Student: A glutamate on one of the target's helices catches my eye, a negative charge in a site that also holds aromatic rings and prolines. The target is an AraC family transcriptional regulator, possibly just one domain of it, and the binder is a nanobody.

Target: MSAITIETVHVKERPILCIRHIGPYQGIGLAFTALEDELAQLGIKAEAMLALYHDNPAVTPQASLRSDAAAQVCENHHIATQRLTADRIAAGRFARWIHKGPYSGLHTTWQAGYQAMHQLGLQSKGICYEEYLNDPCHTAPEDLMTAIYQQIE

Starting nanobody: QVQLVESGGGLVQTGDSLRLSCAASGRTSSIYAMGWFRQAPGKERELVAAIFRRIDSTYYADFAKGRFTISRDNAKNMLYLRMSSLKPEDTAVYYCAAQTVPFSVTAGRYYPYWGQGTQVTVSS

Co-folded model of the target and the binder:
């Protein structure tokens, strides 16, 4: 059982560019493929890479699940292409906790975080997402760090 | 710690078919997706096809669509590439690679594990 520390944080608005993935969340790498290709073609550098999840797999069929591969950008890029959407994560209050280790363990950490939120009396509302905190190209899998955010109130 | 060993390369003629195999061992539960890359002389390494470990989704480079099929057998930790209608421009060293992160499947930098490669030569 992993020990999970929940931090409640106020997060400022995060401008993003994103590509929607429809289907099982385990296939989001297809959307990240397109996102990175589009950003490279436009010469846009991401300040952070994010995955946003919009549906509960327990009640939504796998083929209909909606997620976004997203890049936080430093400016208002009002760029729309055939695939790339400009959007934002609204400012708000979030529960945040950290996953350390291989991304294959993220599901367990998500579950542990929601259990910890329940014990603290925090209610899930609105959006949730992952933020990938270090460079997987230069970080051993056991040292990878991922922040998990769940909007609260 | 994932080890990858390719087999099945060789010399074939234009129009032939060939199946490449890759045996994965070690901590294979950490694998998010696997791919076949190729590198022709004087060219950069490029993705041929990728397949996700936990779902039946695949990705193919444009040159591979309709001619190549990627598949896997998770119980045996095997990855396959069936190549048909081979052309001289398919001549390359073919590499099996494994990705442990959910990012671009075409970016070789996200694949920490690579086999040593198997040569495919297609003569006219």
């Amino acid at each position: 059982m992993s020990a999970i520390t929940i931090e409640t944080v106020h997060v400022k608005e995060r401008p993003i560019l994103c590509i929607r993935h429809i289907g099982p969340y385990q296939g989001i790498g297809l959307a990240f493929t397109a996102l990175e290709d589009e950003l490279a073609q436009l010469g846009i550098k991401a300040e952070a890479m994010l995955a946003l999840y919009h549906d509960n797999p327990a009640v939504t069929p796998q083929a209909s699940l909606r997620s976004d591969a997203a890049a936080q950008v430093c400016e208002n890029h009002h760029i729309a292409t055939q695939r790339l959407t400009a959007d934002r994560i609204a400012a708000g209050r979030f529960a945040r906790w950290i996953h350390k280790g291989p991304y294959s363990g993220l599901h367990t950490t998500w579950q542990a975080g929601y259990q910890a939120m329940h014990q603290l009396g925090l209610q899930s509302k609105g959006i949730c997402y992952e933020e990938y905190l270090n460079d997987p190209c230069h970080t051993a899998p056991e040292d990878l760090m991922t922040a998990i955010y769940q909007q609260i109130e | 710690q994932v080890q990858l060993v390719e087999s099945g390369g060789g010399l074939v003629q234009t129009g032939d078919s060939l199946r490449l195999s890759c045996a994965a061992s070690g901590r294979t539960s950490s694998i998010y997706a696997m791919g076949w890359f190729r590198q022709a002389p004087g060219k950069e390494r490029e993705l041929v096809a990728a397949i996700f470990r936990r779902i039946d989704s695949t990705y193919y480079a444009d040159f591979a669509k309709g001619r190549f099929t990627i598949s896997r057998d998770n119980a045996k930790n095997m990855l396959y590439l069936r190549m048909s209608s081979l052309k001289p421009e398919d001549t390359a060293v073919y590499y099996c690679a494994a990705q442990t992160v959910p990012f671009s499947v075409t970016a070789g930098r996200y694949y920490p594990y690579w086999g040593q490669g198997t040569q495919v030569t297609v003569s006219s």

Tutor: That glutamate is the target's Glu36. We number each chain sequentially, without an antibody numbering scheme. All structures and binding effects here are computed estimates that no experiment has tested.

Student: The first step is R27M, in CDR1, where the binder's arginine only grazes the target's Pro102 and Glu142. What happens?

Tutor: The modelled interaction gets weaker, so the starting design remains the current lead. Methionine makes no lasting contact with the target. A positive charge near Glu142 may help even without a firm salt bridge.

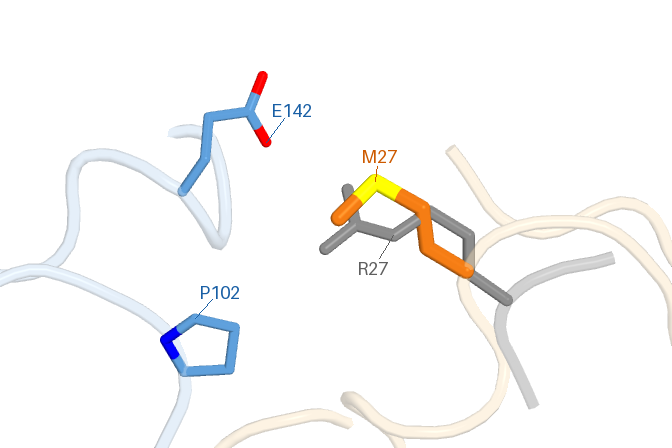
R27M beside the target's Pro102 and Glu142, with the old side chain gray, the new one orange and target residues blue. The close-ups each come from a single predicted structure, whose polar contacts are dashed; a bond that most other predictions lack is treated as absent in the text.

Student: What about I55G? That CDR2 isoleucine rests against the target's Pro24 and Gln26.

Tutor: Predicted affinity decreases sharply, and no reliable binding pose emerges. Glycine has no side chain to cover that target loop, and it may also loosen CDR2.

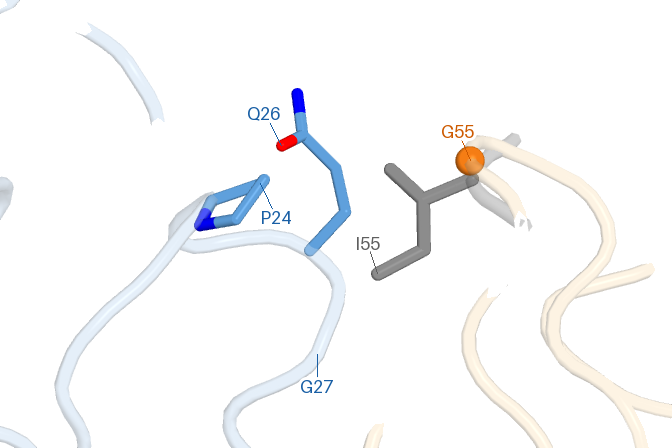
I55G laid onto the earlier design's pose, near the target's Pro24, Gln26 and Gly27.

Student: In CDR3, Arg109 forms a salt bridge with the target's Glu36 and leans on its Cys137. How does R109H fare?

Tutor: It is far inferior by the score. Histidine keeps the Cys137 contact but loses the salt bridge, probably because it is shorter and mostly uncharged at neutral pH.

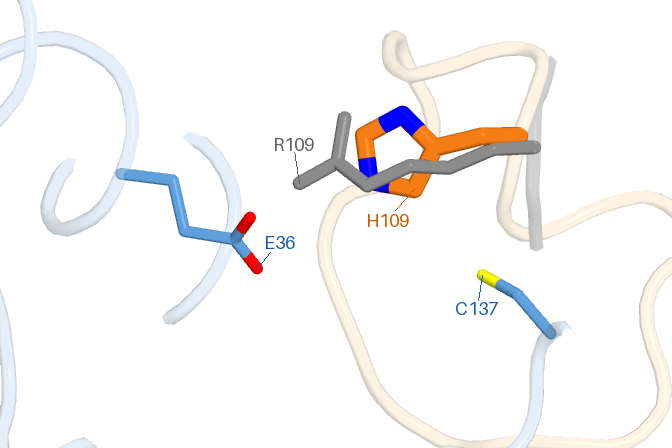
R109H with the target's Glu36 and Cys137.

Student: Next is S30V, in CDR1. The serine just brushes the target's Ser104.

Tutor: This replacement is predicted to improve binding, and it enters the current lead. Valine settles against the target's Pro102, whose nonpolar ring plausibly suits it better than it suits a hydroxyl group.

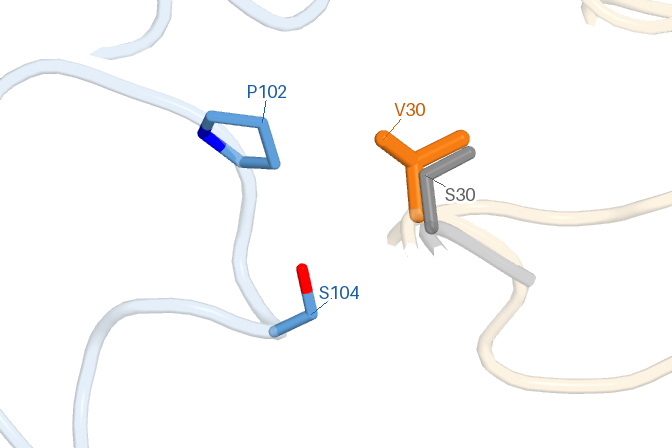
S30V with the target's Pro102 and Ser104.

Student: Does I55L change much? It puts an isomer in place of the isoleucine lying on the target's Pro24 and Gln26.

Tutor: The calculation disfavors it. Leucine touches the same two residues, and the binder's Pro102 gains contact with the target's Ile28. However, the binder's Arg54 leaves Gln26, and its Tyr110 leaves Cys137. Moving the side chain's branch point seems to shift how the nanobody sits.

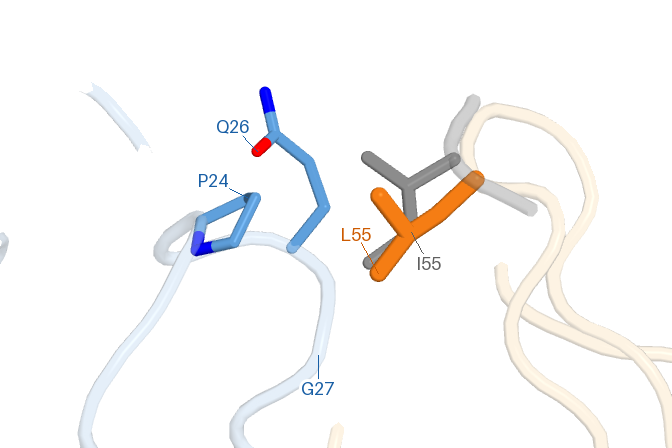
I55L with the target's Pro24, Gln26 and Gly27.

Student: And T100D, in CDR3? The threonine is only just within reach of the target's Tyr103 and Pro141.

Tutor: Predicted affinity increases, so Asp100 joins Val30 in the current lead. The contacts don't explain the gain. Aspartate touches those residues just as lightly, and CDR1 actually gives up interactions: Val30 comes off the target's Pro102, the backbone of Ser29 loses its hydrogen bond to the target's Ser104, and Tyr32 loses one to the backbone of the target's Gln26.

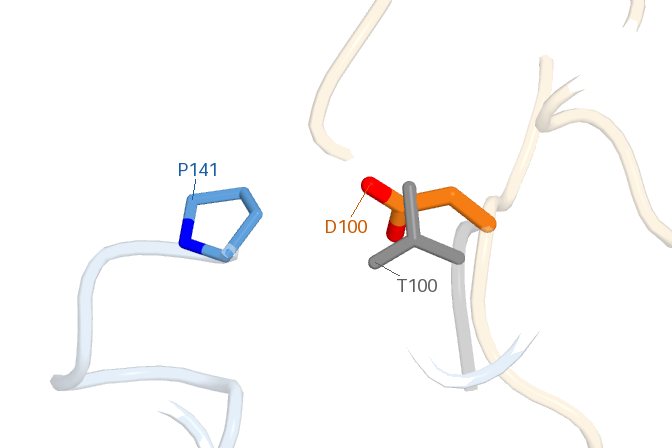
T100D near the target's Pro141.

Student: The binder's Val105, also in CDR3, hydrogen-bonds through its backbone to the target's Thr33. What does V105T do?

Tutor: It is predicted to impair binding severely, and the complex cannot be modelled with confidence. Threonine has nearly the same shape and could offer the same backbone bond. The likely trouble is a hydroxyl replacing a methyl close to the target's helix, where it may shed water without finding a partner.

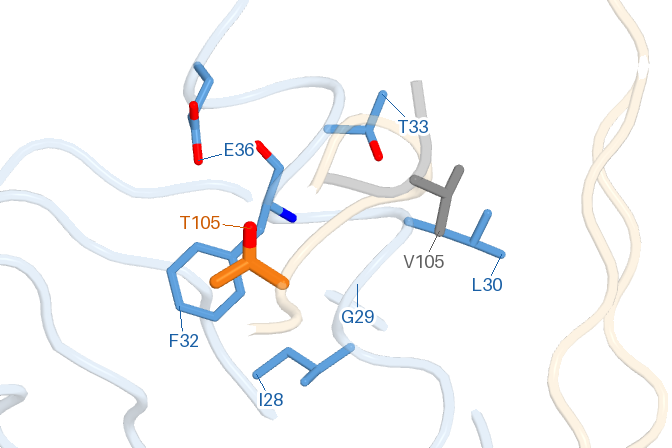
V105T laid onto the earlier design's pose, beside the target's Ile28, Gly29, Leu30, Phe32, Thr33 and Glu36.

Student: Then comes V101N. This CDR3 valine sits against the target's Tyr103 and Pro136.

Tutor: The modelled interaction gets stronger, and Asn101 is carried forward with Val30 and Asp100. Asparagine keeps only the Tyr103 contact, but its neighbors gain. The binder's Pro102 forms a backbone-to-backbone hydrogen bond with the target's Gly29, and its Val105 now presses on that glycine too. The small polar residue may let CDR3 sit closer to the helix.

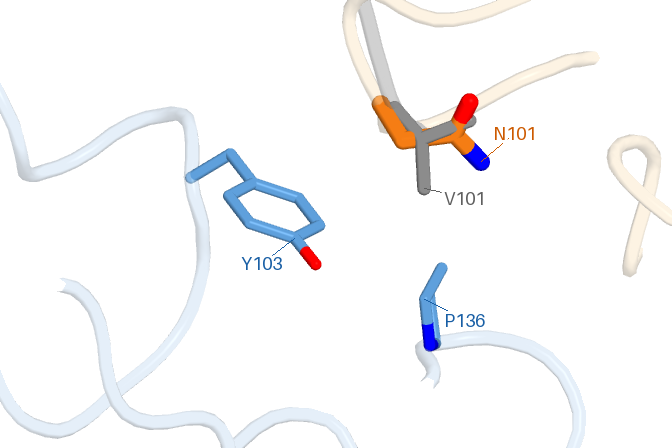
V101N with the target's Tyr103 and Pro136.

Student: How about S104H? In the current lead, the binder's Ser104 lies against the target's Thr33.

Tutor: It is strongly disfavored by the calculation. Histidine does reach further, touching Thr33, Glu36 and Asp37 and hydrogen-bonding to Asp37, and the CDR1 contacts lost with T100D return. But the binder's Tyr32 loses its packing and hydrogen bond with the target's Tyr103, and its Phe52 leaves Gly29. The bulky ring probably tilts the nanobody, costing more than the added contacts repay.

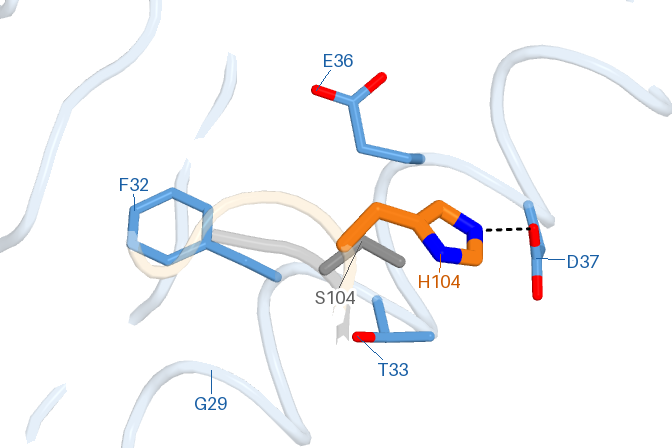
S104H with the target's Gly29, Phe32, Thr33, Glu36 and Asp37.

Student: The binder's Asn101 rests on the target's Tyr103. What follows from N101L?

Tutor: Predicted affinity decreases steeply, with no dependable pose. Leucine might seem a natural partner for an aromatic ring, yet asparagine does best here, the smaller valine is tolerated, and leucine does worst. That suggests limited room and a loop that benefits from a polar group.

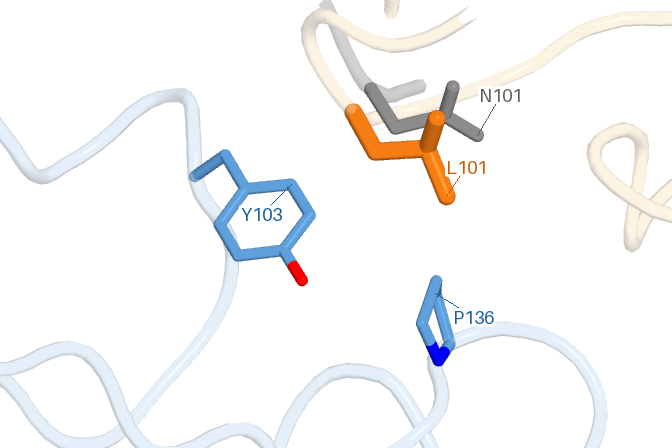
N101L with the target's Tyr103 and Pro136.

Student: I55G comes up again, now in the current lead, whose isoleucine still covers the target's Pro24 and Gln26.

Tutor: Once more the modelled interaction gets much weaker. Glycine holds no stable contact, and although the binder's Arg54 regains Gln26, this evidently cannot replace the isoleucine's nonpolar surface.

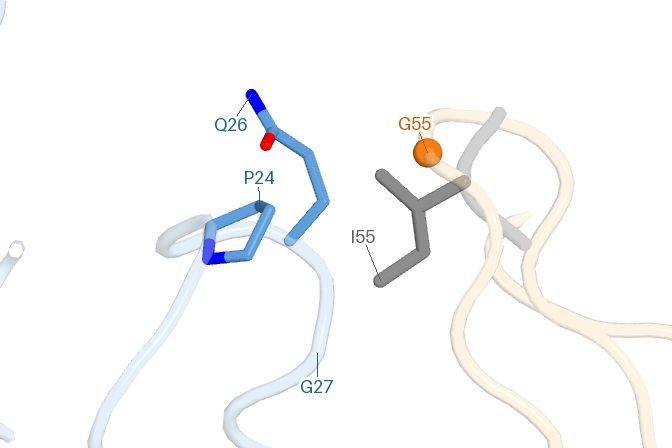
I55G with the target's Pro24, Gln26 and Gly27.

Student: Now F103Y. The binder's Phe103, in CDR3, nestles among the target's Phe32, Tyr103, Tyr132 and Pro136.

Tutor: The variant is greatly inferior by the score, and its placement on the target is uncertain. Tyrosine adds only a hydroxyl, but a snug, largely nonpolar pocket may have neither space nor a well-placed hydrogen-bond partner for it.

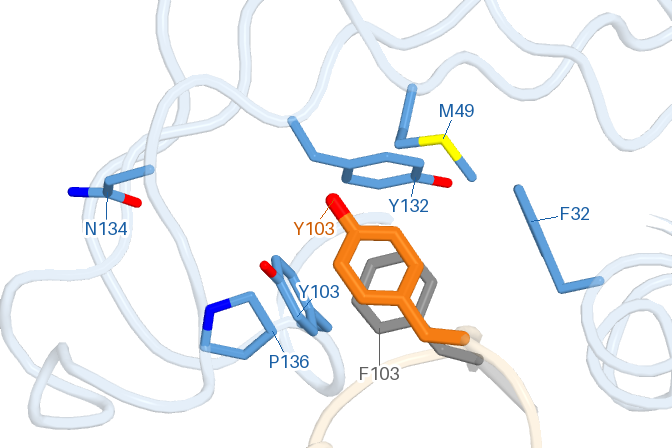
F103Y among the target's Phe32, Met49, Tyr103, Tyr132, Asn134 and Pro136.

Student: What of V30L? At this point the binder's Val30 only skims the target's Ser104.

Tutor: Predicted affinity is essentially unchanged, and valine stays. Leucine reaches the target's Pro102 and the binder's Arg27 forms a salt bridge with Glu142, while its Tyr110 slips off Glu36. These changes may roughly cancel.

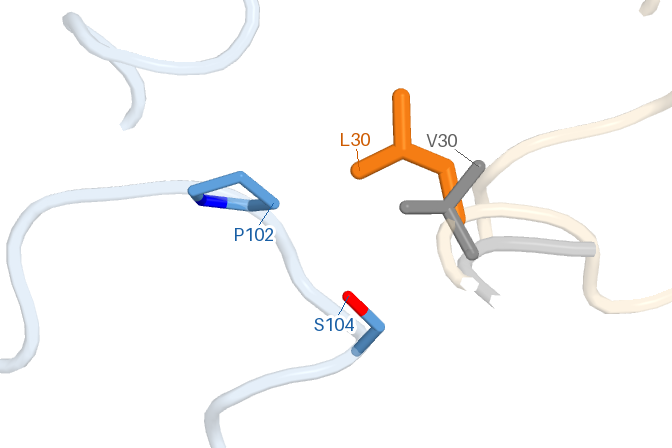
V30L with the target's Pro102 and Ser104.

Student: Consider Y110R. That CDR3 tyrosine lies across the target's Glu36, Pro136 and Cys137.

Tutor: It is predicted to impair binding greatly. Arginine makes a salt bridge with Glu36 but gives up the ring's packing, and the binder's Tyr32 and Phe103 both lose the target's Tyr103. There are gains at the edge, with the binder's Gln1 reaching Pro141, Arg27 pairing with Glu142 and Val30 meeting the target's Pro102. These apparently cannot offset a disturbed center.

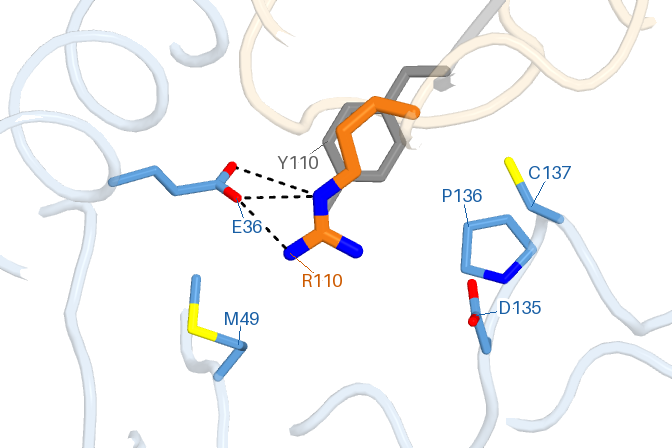
Y110R with the target's Glu36, Met49, Asp135, Pro136 and Cys137.

Student: And V30Y, putting a ring where the binder's valine makes slight contact with the target's Ser104?

Tutor: The calculation has no real preference, so the current lead stands. Tyrosine lies against the target's Pro102. With valine, leucine and tyrosine performing alike, this position seems to have room for varied side chains that offer some nonpolar surface.

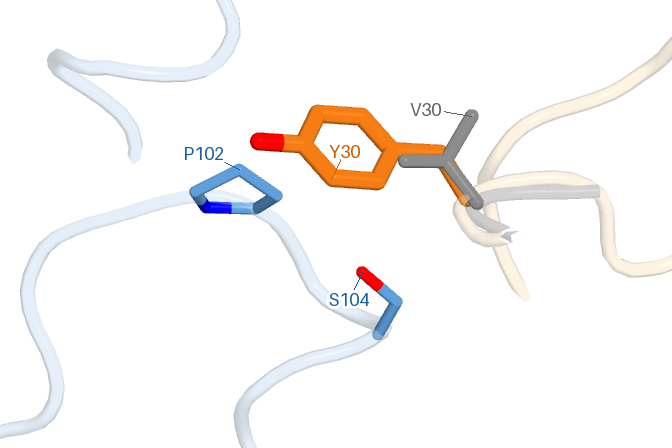
V30Y with the target's Pro102 and Ser104.

Student: What does Y110I do to the binder's tyrosine that spans the target's Glu36, Pro136 and Cys137?

Tutor: The modelled interaction gets far weaker, and no trustworthy pose is found. Taken with the arginine result, this suggests that neither charge nor hydrophobicity alone substitutes for tyrosine's broad, flat ring.

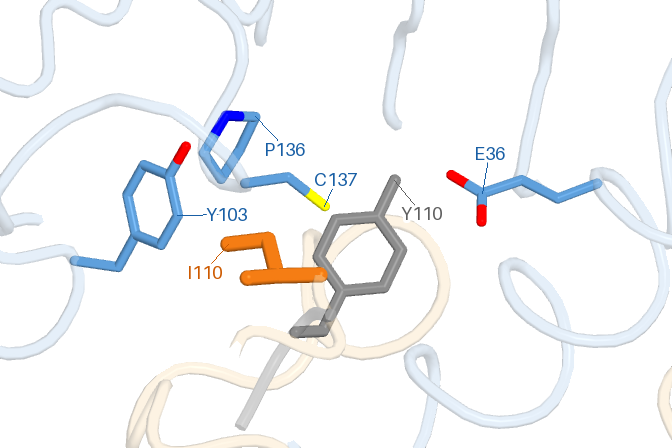
Y110I with the target's Glu36, Tyr103, Pro136 and Cys137.

Student: Which design comes out best overall?

Tutor: The one carrying S30V/T100D/V101N. It is far superior to the start by the score, and its interface is predicted with confidence.

Final nanobody: QVQLVESGGGLVQTGDSLRLSCAASGRTSVIYAMGWFRQAPGKERELVAAIFRRIDSTYYADFAKGRFTISRDNAKNMLYLRMSSLKPEDTAVYYCAAQDNPFSVTAGRYYPYWGQGTQVTVSS

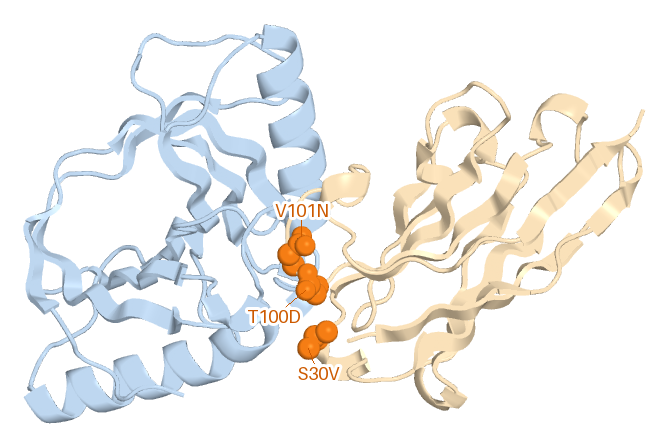
The whole final complex, with the target pale blue, the binder pale orange and the side chains that differ from the start as orange spheres.

Student: So what does this target want from a binder?

Tutor: The predictions favor an interface centered on CDR3. The binder's Phe103 fills the aromatic pocket, Arg109 pairs with the target's Glu36, and Tyr110 spreads over Glu36, Pro136 and Cys137. Against the target's helix at Gly29 and Thr33, they favor a small Ser104 and a nonpolar Val105 on the binder, with Pro102 supplying a backbone hydrogen bond. Nearby, they prefer asparagine at binder position 101 and, for unclear reasons, aspartate at 100.

In CDR2, they favor isoleucine at 55, covering the target's Pro24 and Gln26. The binder's Phe52 and Tyr59 also meet the target's Leu30, and its Tyr32 meets the target's Tyr103, though these three are never varied. In CDR1, arginine is preferred to methionine at 27, and valine, leucine or tyrosine all serve at 30.

The predictions argue against added hydroxyls at binder positions 103 and 105, extra bulk at 104, leucine at 101, shrinking or reshaping 55, and giving up the charge at 109 or the ring at 110. A new hydrogen bond or salt bridge appears to be a poor trade when it disturbs the packing around the target's Tyr103.